Client: The target is a cysteine methyltransferase from Bacteria candidate phyla, possibly just one domain: MGLFDDIREVVRKIPKGKVSTYGDIAAMVGTTDARKAGWALHGNQDKTIPCHRVVKKDGTLAKNFSLGGWDEQQKLLEADGVVFTTDHQVDMETYRWNGGR

The starting minibinder is: SEEEEEERYLEEFAELVSDFSLSEARILLRILKIWLENNEDNPELKRDVRLTKLYVAVLLGQIEVMEDEEEEEQQQ

The two are predicted to dock like this:
């Protein structure tokens, strides 16, 4: 049971139509190093993990998301119900998930 | 299993590159991408190609976060 698995299990909890940040996910597993979330999510091979729901702190999408980059990530988030008024940037006040309060 | 072994390799690779600067990470990324371009169609290297693709993915994840942190600091 590694840190990567712990990170992926937290990401699995992000509701459809919501997002979290690399830093928020890292904090939820007890680390201040957001890079650990980047490692686990970009190296993830389990298609059931909704990695597209993790974005940068200001809501900017990941330029290197999968093969299609942030255009692919945006399409996946739009299919979840996220509305973009600025391409490749999520309105974090509206869509940021707070860990399930 | 083969997947558990790959996961261990990915964790070890992440530890190796965790002390890299952005410049160092970008150089390694370029080297790995060039290797893949030259070898990804070689069936004798199928496992090496798969593992290298996973290393590229981990490295991109690190770079993504490091660039986010750097941009945040510069905008302050």
């Amino acid at each position: 049971m590694g840190l990567f698995d712990d990170i992926r299990e937290v990401v699995r909890k992000i509701p459809k139509g919501k997002v979290s940040t690399y830093g928020d996910i890292a904090a939820m597993v007890g680390t201040t190093d957001a890079r650990k979330a980047g490692w686990a999510l970009h190296g993830n091979q389990d298609k059931t993990i909704p990695c597209h729901r993790v974005v940068k702190k200001d809501g900017t999408l990941a330029k290197n998301f999968s093969l299609g980059g942030w255009d692919e990530q945006q399409k996946l988030l739009e299919a979840d119900g996220v509305v973009f008024t600025t391409d490749h940037q999520v309105d974090m006040e509206t869509y940021r998930w707070n860990g399930g309060r | 299993s083969e997947e558990e072994e790959e996961e261990r390799y990915l964790e070890e690779f992440a530890e190796l590159v965790s002390d890299f600067s952005l410049s160092e990470a970008r150089i390694l990324l370029r080297i790995l991408k060039i290797w893949l371009e030259n070898n990804e169609d070689n069936p004798e290297l199928k496992r090496d190609v798969r593992l290298t693709k996973l290393y590229v993915a981990v490295l991109l994840g690190q770079i993504e976060v490091m660039e986010d942190e750097e941009e945040e600091e510069q905008q302050q």

Consultant: Every structure and every change in binding discussed here is a prediction, not a measurement.

Client: What does S18Y+E64L do to the binder?

Consultant: It is predicted to weaken binding greatly, leaving no reliable pose. Originally, binder S18 hydrogen-bonds to the backbone of target R35 and rests against W39, while binder E64 forms a salt bridge with target K56 and hydrogen bonds to K63 and N64. Tyrosine may be too bulky, and leucine cannot make those polar bonds, but their effects can't be separated.

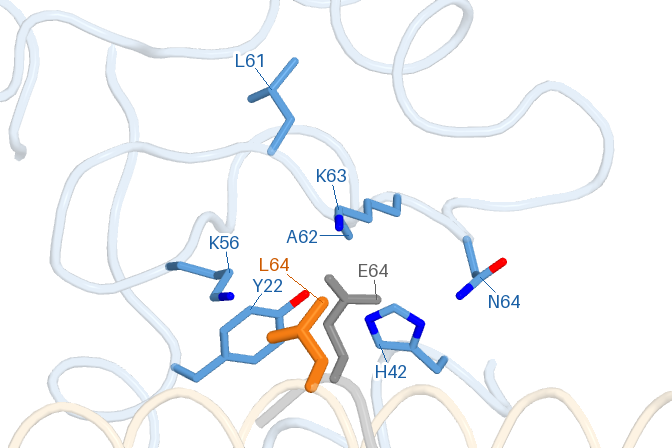
E64L near target Y22, K56, A62 and N64, with the old side chain gray, the new one orange and target residues blue. These views use one predicted model apiece and draw its polar contacts as dashes; only those that persist from model to model count as bonds in the text.

Client: And A57N+E64I?

Consultant: This mutant is predicted to bind better and becomes the baseline. Binder I64 trades glutamate's polar bonds for nonpolar contact with target Y22 and A62, so those bonds appear dispensable. Binder position 57 only grazes target H42 before and after. That makes I64 the likelier contributor, though it isn't isolated.

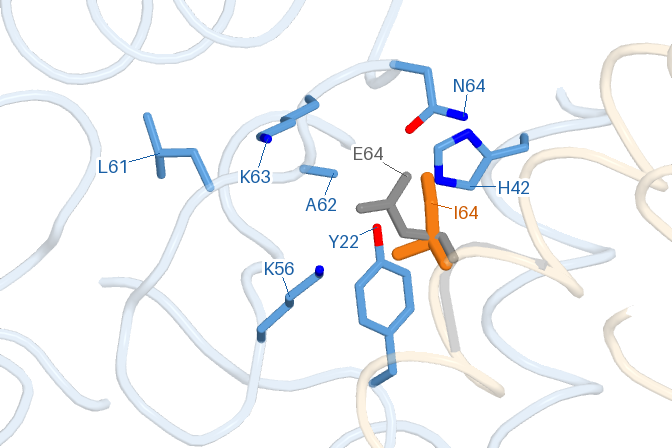
E64I among target Y22, H42, K56, A62 and N64.

Client: How does E7M+S18V fare?

Consultant: Predicted binding is much worse, with no dependable pose. In the binder's first helix, methionine gives up E7's salt bridge to target R8, and valine replaces the small serine beside target R35 and W39. Valine also suits helices poorly, so either mutation could be responsible.

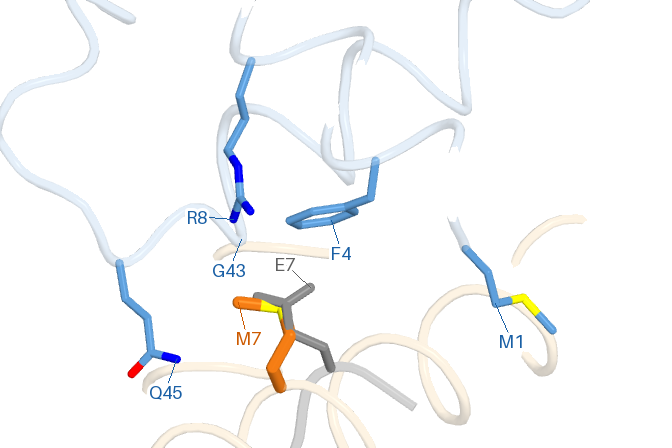
E7M near target F4, R8 and Q45.

Client: What about L60I+Q62H+E73A?

Consultant: Together they are predicted to strengthen binding, and all are carried forward. In the third helix, I60 sits against target N64, which leucine only brushed. H62 keeps glutamine's hydrogen bond and contact with target W39 but leaves R35. Position 73 has no lasting contact either way, while binder E71 gains a salt bridge to target K56. The credit can't be divided.

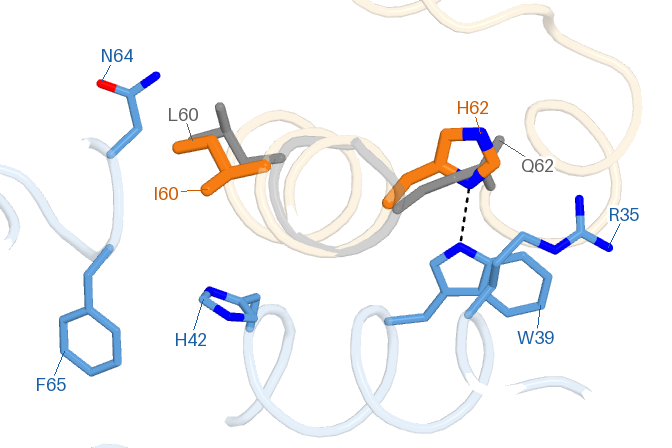
Q62H and L60I with target R35, W39, H42 and N64.

Client: What happens with E6D+L10W+N57P?

Consultant: The mutant is predicted to bind far worse. Binder W10 reaches target F4, W39 and A40 as well as leucine's neighbour G43, but the shorter D6 loses a hydrogen bond to target Q45, and binder R50 and L54 lose Q45 too. P57 draws away from target H42. Tryptophan may wedge the surfaces apart, or proline may distort the third helix.

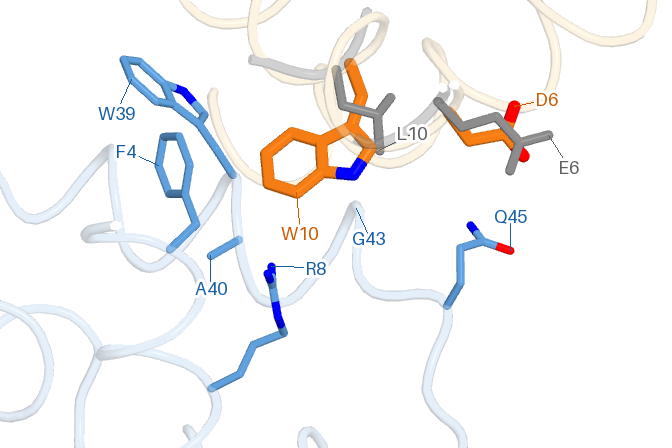
L10W and E6D near target F4, W39, G43 and Q45.

Client: And V65A+E71R?

Consultant: That pair is predicted to weaken binding. Binder V65 touches target Y22, A34 and R35, and alanine no longer reaches R35. Reversing the charge at binder 71 swaps a salt bridge with target K56 for one with D58. Binder H62 picks up target R35 and binder E69 picks up A34, apparently without making up the loss.

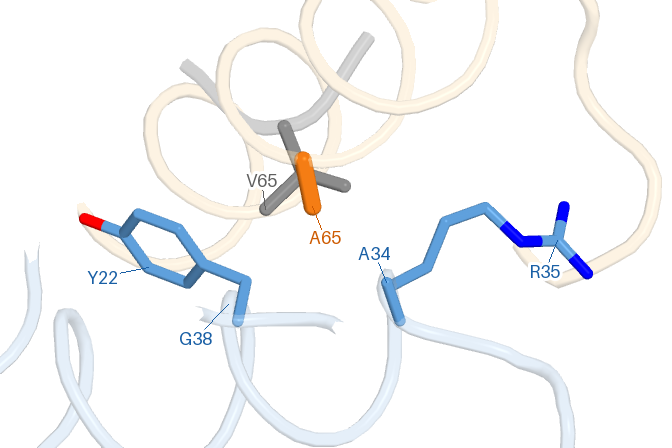
V65A beside target Y22, A34, R35 and G38.

Client: What does R47F do alone?

Consultant: Predicted binding is essentially unchanged, so the baseline stays. Neither arginine nor phenylalanine at this third-helix position keeps in contact with the target, so the ring presumably has nothing to offer.

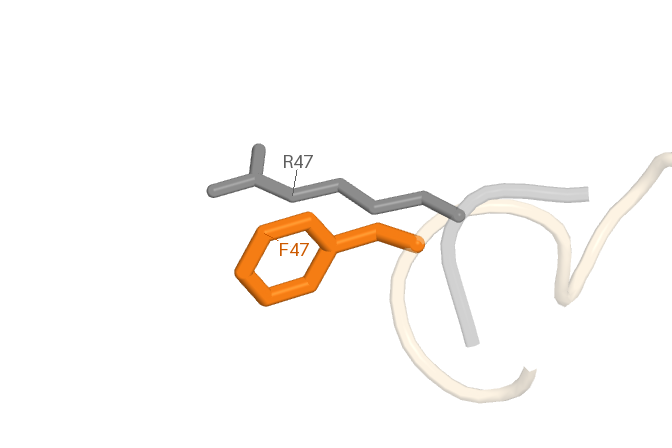
R47F, with no target residue close enough to draw.

Client: How about R50Q+V58H?

Consultant: Binding is predicted to weaken sharply, and the pose becomes uncertain. In the baseline, binder R50 hydrogen-bonds to target Q45 and binder V58 lies against target W39. Glutamine may fall short of Q45, and the larger, polar histidine may fit badly where valine meets the tryptophan ring.

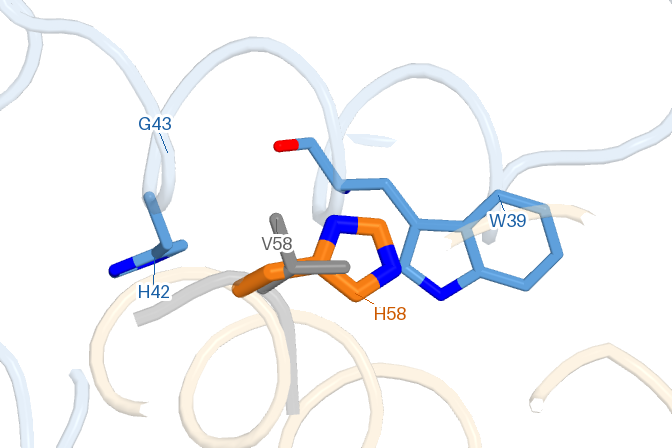
V58H next to target W39, H42 and G43.

Client: What comes of L29I+N57G+H62M?

Consultant: It is predicted to bind about as well as the baseline, and none of it is kept. Position 29, in the second helix, stays clear of the target. G57 only skims target H42 and G43, where asparagine leaned on H42. M62 still touches target W39 but without histidine's hydrogen bond, and binder R50 loses its bond to target Q45. Gains and losses could be cancelling.

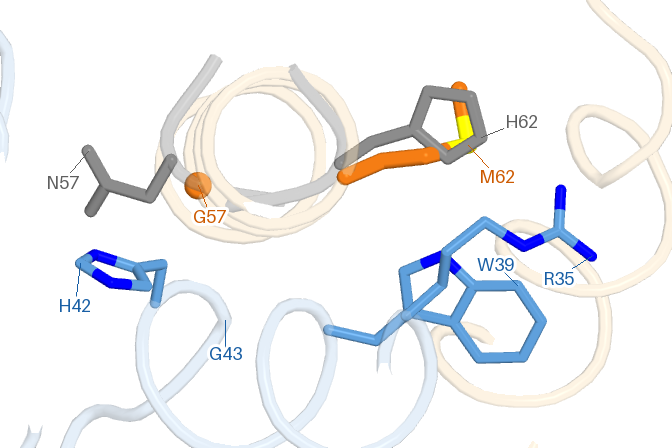
H62M and N57G near target R35, W39, H42 and G43.

Client: And E72D?

Consultant: There is no appreciable change in predicted binding, so E72 stays. The shorter aspartate still touches target K57 but loses the salt bridge, which suggests that bridge contributes little here.

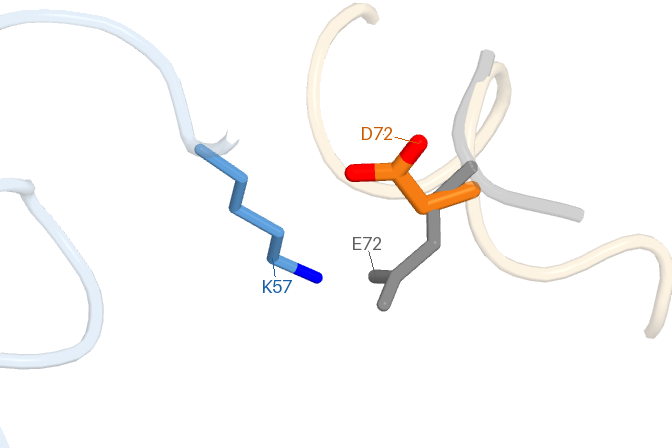
E72D beside target K57.

Client: What is the result for E11I+S18L?

Consultant: This one is predicted to bind worse. Binder I11 contacts target F4, as glutamate did. L18 keeps the backbone hydrogen bond to target R35 and the contact with W39, and also leans on R35, as binder H62 now does. Binder E71 ends up near the like-charged target D58. Repulsion or crowding might matter, but the contacts don't clearly explain the loss.

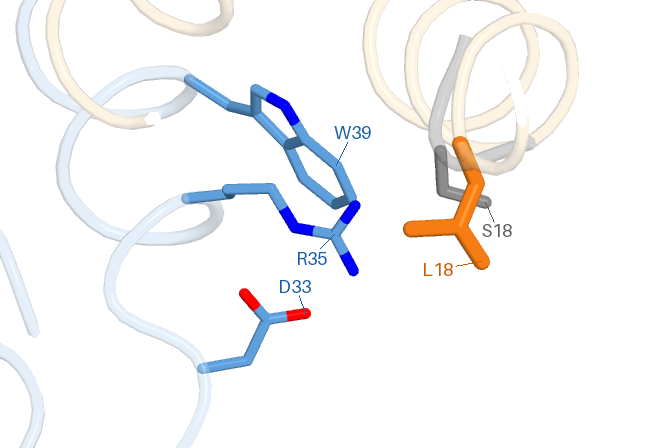
S18L near target D33, R35 and W39.

Client: What about N57E+E71D?

Consultant: A large weakening of binding is predicted. Binder E57 has only glancing contact with target H42 and G43, and the shorter D71 loses the salt bridge to target K56. Losing that bridge may hurt, as may placing a charge at 57 with no partner.

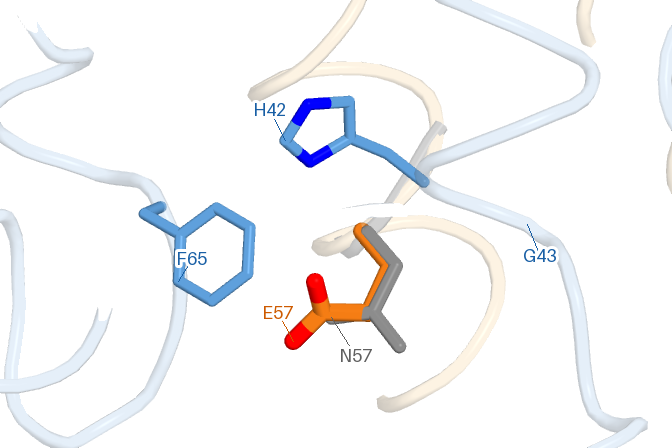
N57E near target H42, G43 and F65.

Client: How does A14Y+E69K do?

Consultant: It is predicted to bind much worse, with no trustworthy pose. Binder A14 sits directly against target W39, where a tyrosine probably lacks room. Binder E69 only brushes target A34, though a lysine there could be repelled by neighbouring R35.

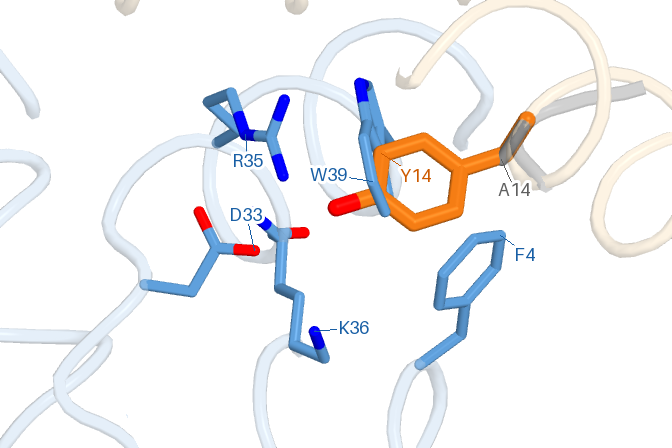
A14Y overlaid on the baseline's pose, near target F4, R35, K36 and W39.

Client: And N57G by itself?

Consultant: It is predicted to strengthen binding, giving a new baseline. Glycine gives up asparagine's closer contact with target H42, while binder L10 gains target F4 and binder L54 gains target N44. Glycine usually destabilizes helices, but here removing the side chain may let the surfaces settle together. In hindsight, L29I or H62M probably offset this benefit earlier.

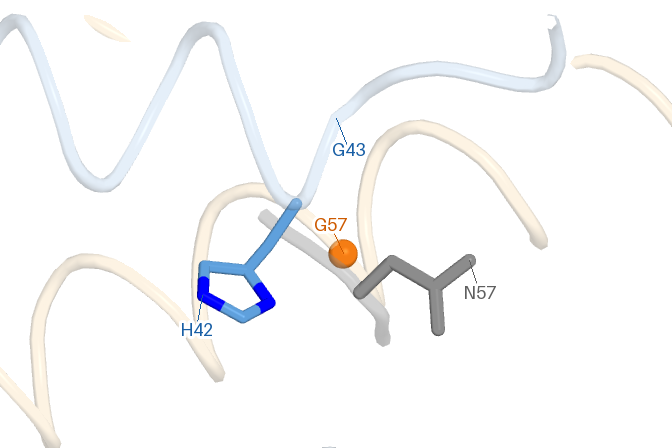
N57G beside target H42 and G43.

Client: What does L10S+H62V do?

Consultant: Binding is predicted to be far worse. The small, polar S10 loses leucine's contacts with target F4 and G43, and V62 loses both the hydrogen bond and the contact with target W39. Binder S18 also leaves W39, and L54 leaves N44. New salt bridges, binder E67 to target K56 and binder E69 to target R35, don't seem to compensate, nor does binder M66 meeting R35.

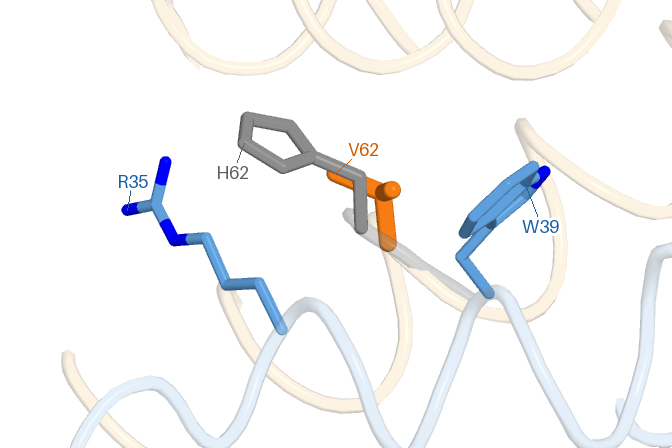
H62V near target R35 and W39.

Client: And L10V+E72D?

Consultant: This mutant is predicted to bind better, and both mutations are kept. Binder V10 stays nonpolar but touches target F4 and G43 more lightly than leucine. D72 retains the salt bridge to target K57 this time, and binder E67 gains one to target K56. E72D alone was neutral on an earlier baseline, which points tentatively to valine or the combination.

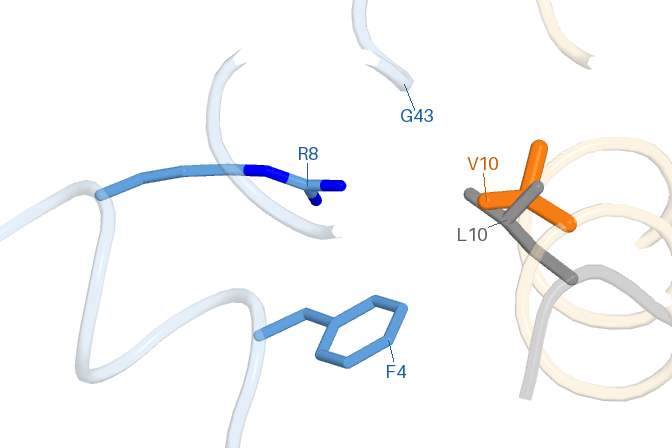
L10V near target F4, R8 and G43.

Client: Which design comes out best overall?

Consultant: That last mutant, which is L10V+A57G+L60I+Q62H+E64I+E72D+E73A relative to the start. It has a confidently modelled interface and is predicted to bind far better than the starting design: SEEEEEERYVEEFAELVSDFSLSEARILLRILKIWLENNEDNPELKRDVRLTKLYVGVLIGHIIVMEDEEEDAQQQ

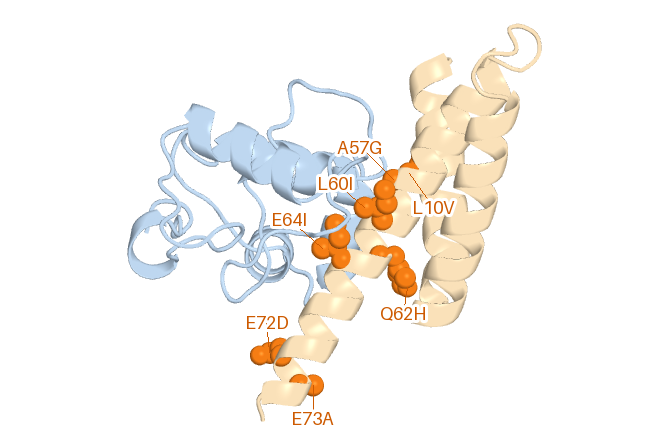
The final complex, with the target pale blue, the binder pale orange and side chains that differ from the start as orange spheres.

Client: So what does this target want from a binder?

Consultant: The predictions favor a close fit around target W39: small binder residues at 14 and 18, valine at 58, and a hydrogen-bonding side chain such as histidine at 62. Nearby, they favor glycine at 57, facing target H42 and G43, and a modest nonpolar residue at 10, near target F4. Binder E11 also contacts F4, E7 pairs with target R8, and L54 covers target N44 and Q45.

Further along the third helix, they favor branched nonpolar side chains: I60 against target N64, I64 against Y22, H42 and A62, and V65 against Y22, A34 and R35. Acidic binder residues at 67, 68, 71 and 72 complement target K56 and K57.

They argue against larger side chains at binder 14, 18 and 58, tryptophan or serine at 10, proline or glutamate at 57, valine at 62, alanine at 65, and shortening or reversing the charge of E71. Those warnings all come from combined mutations, so each is tentative.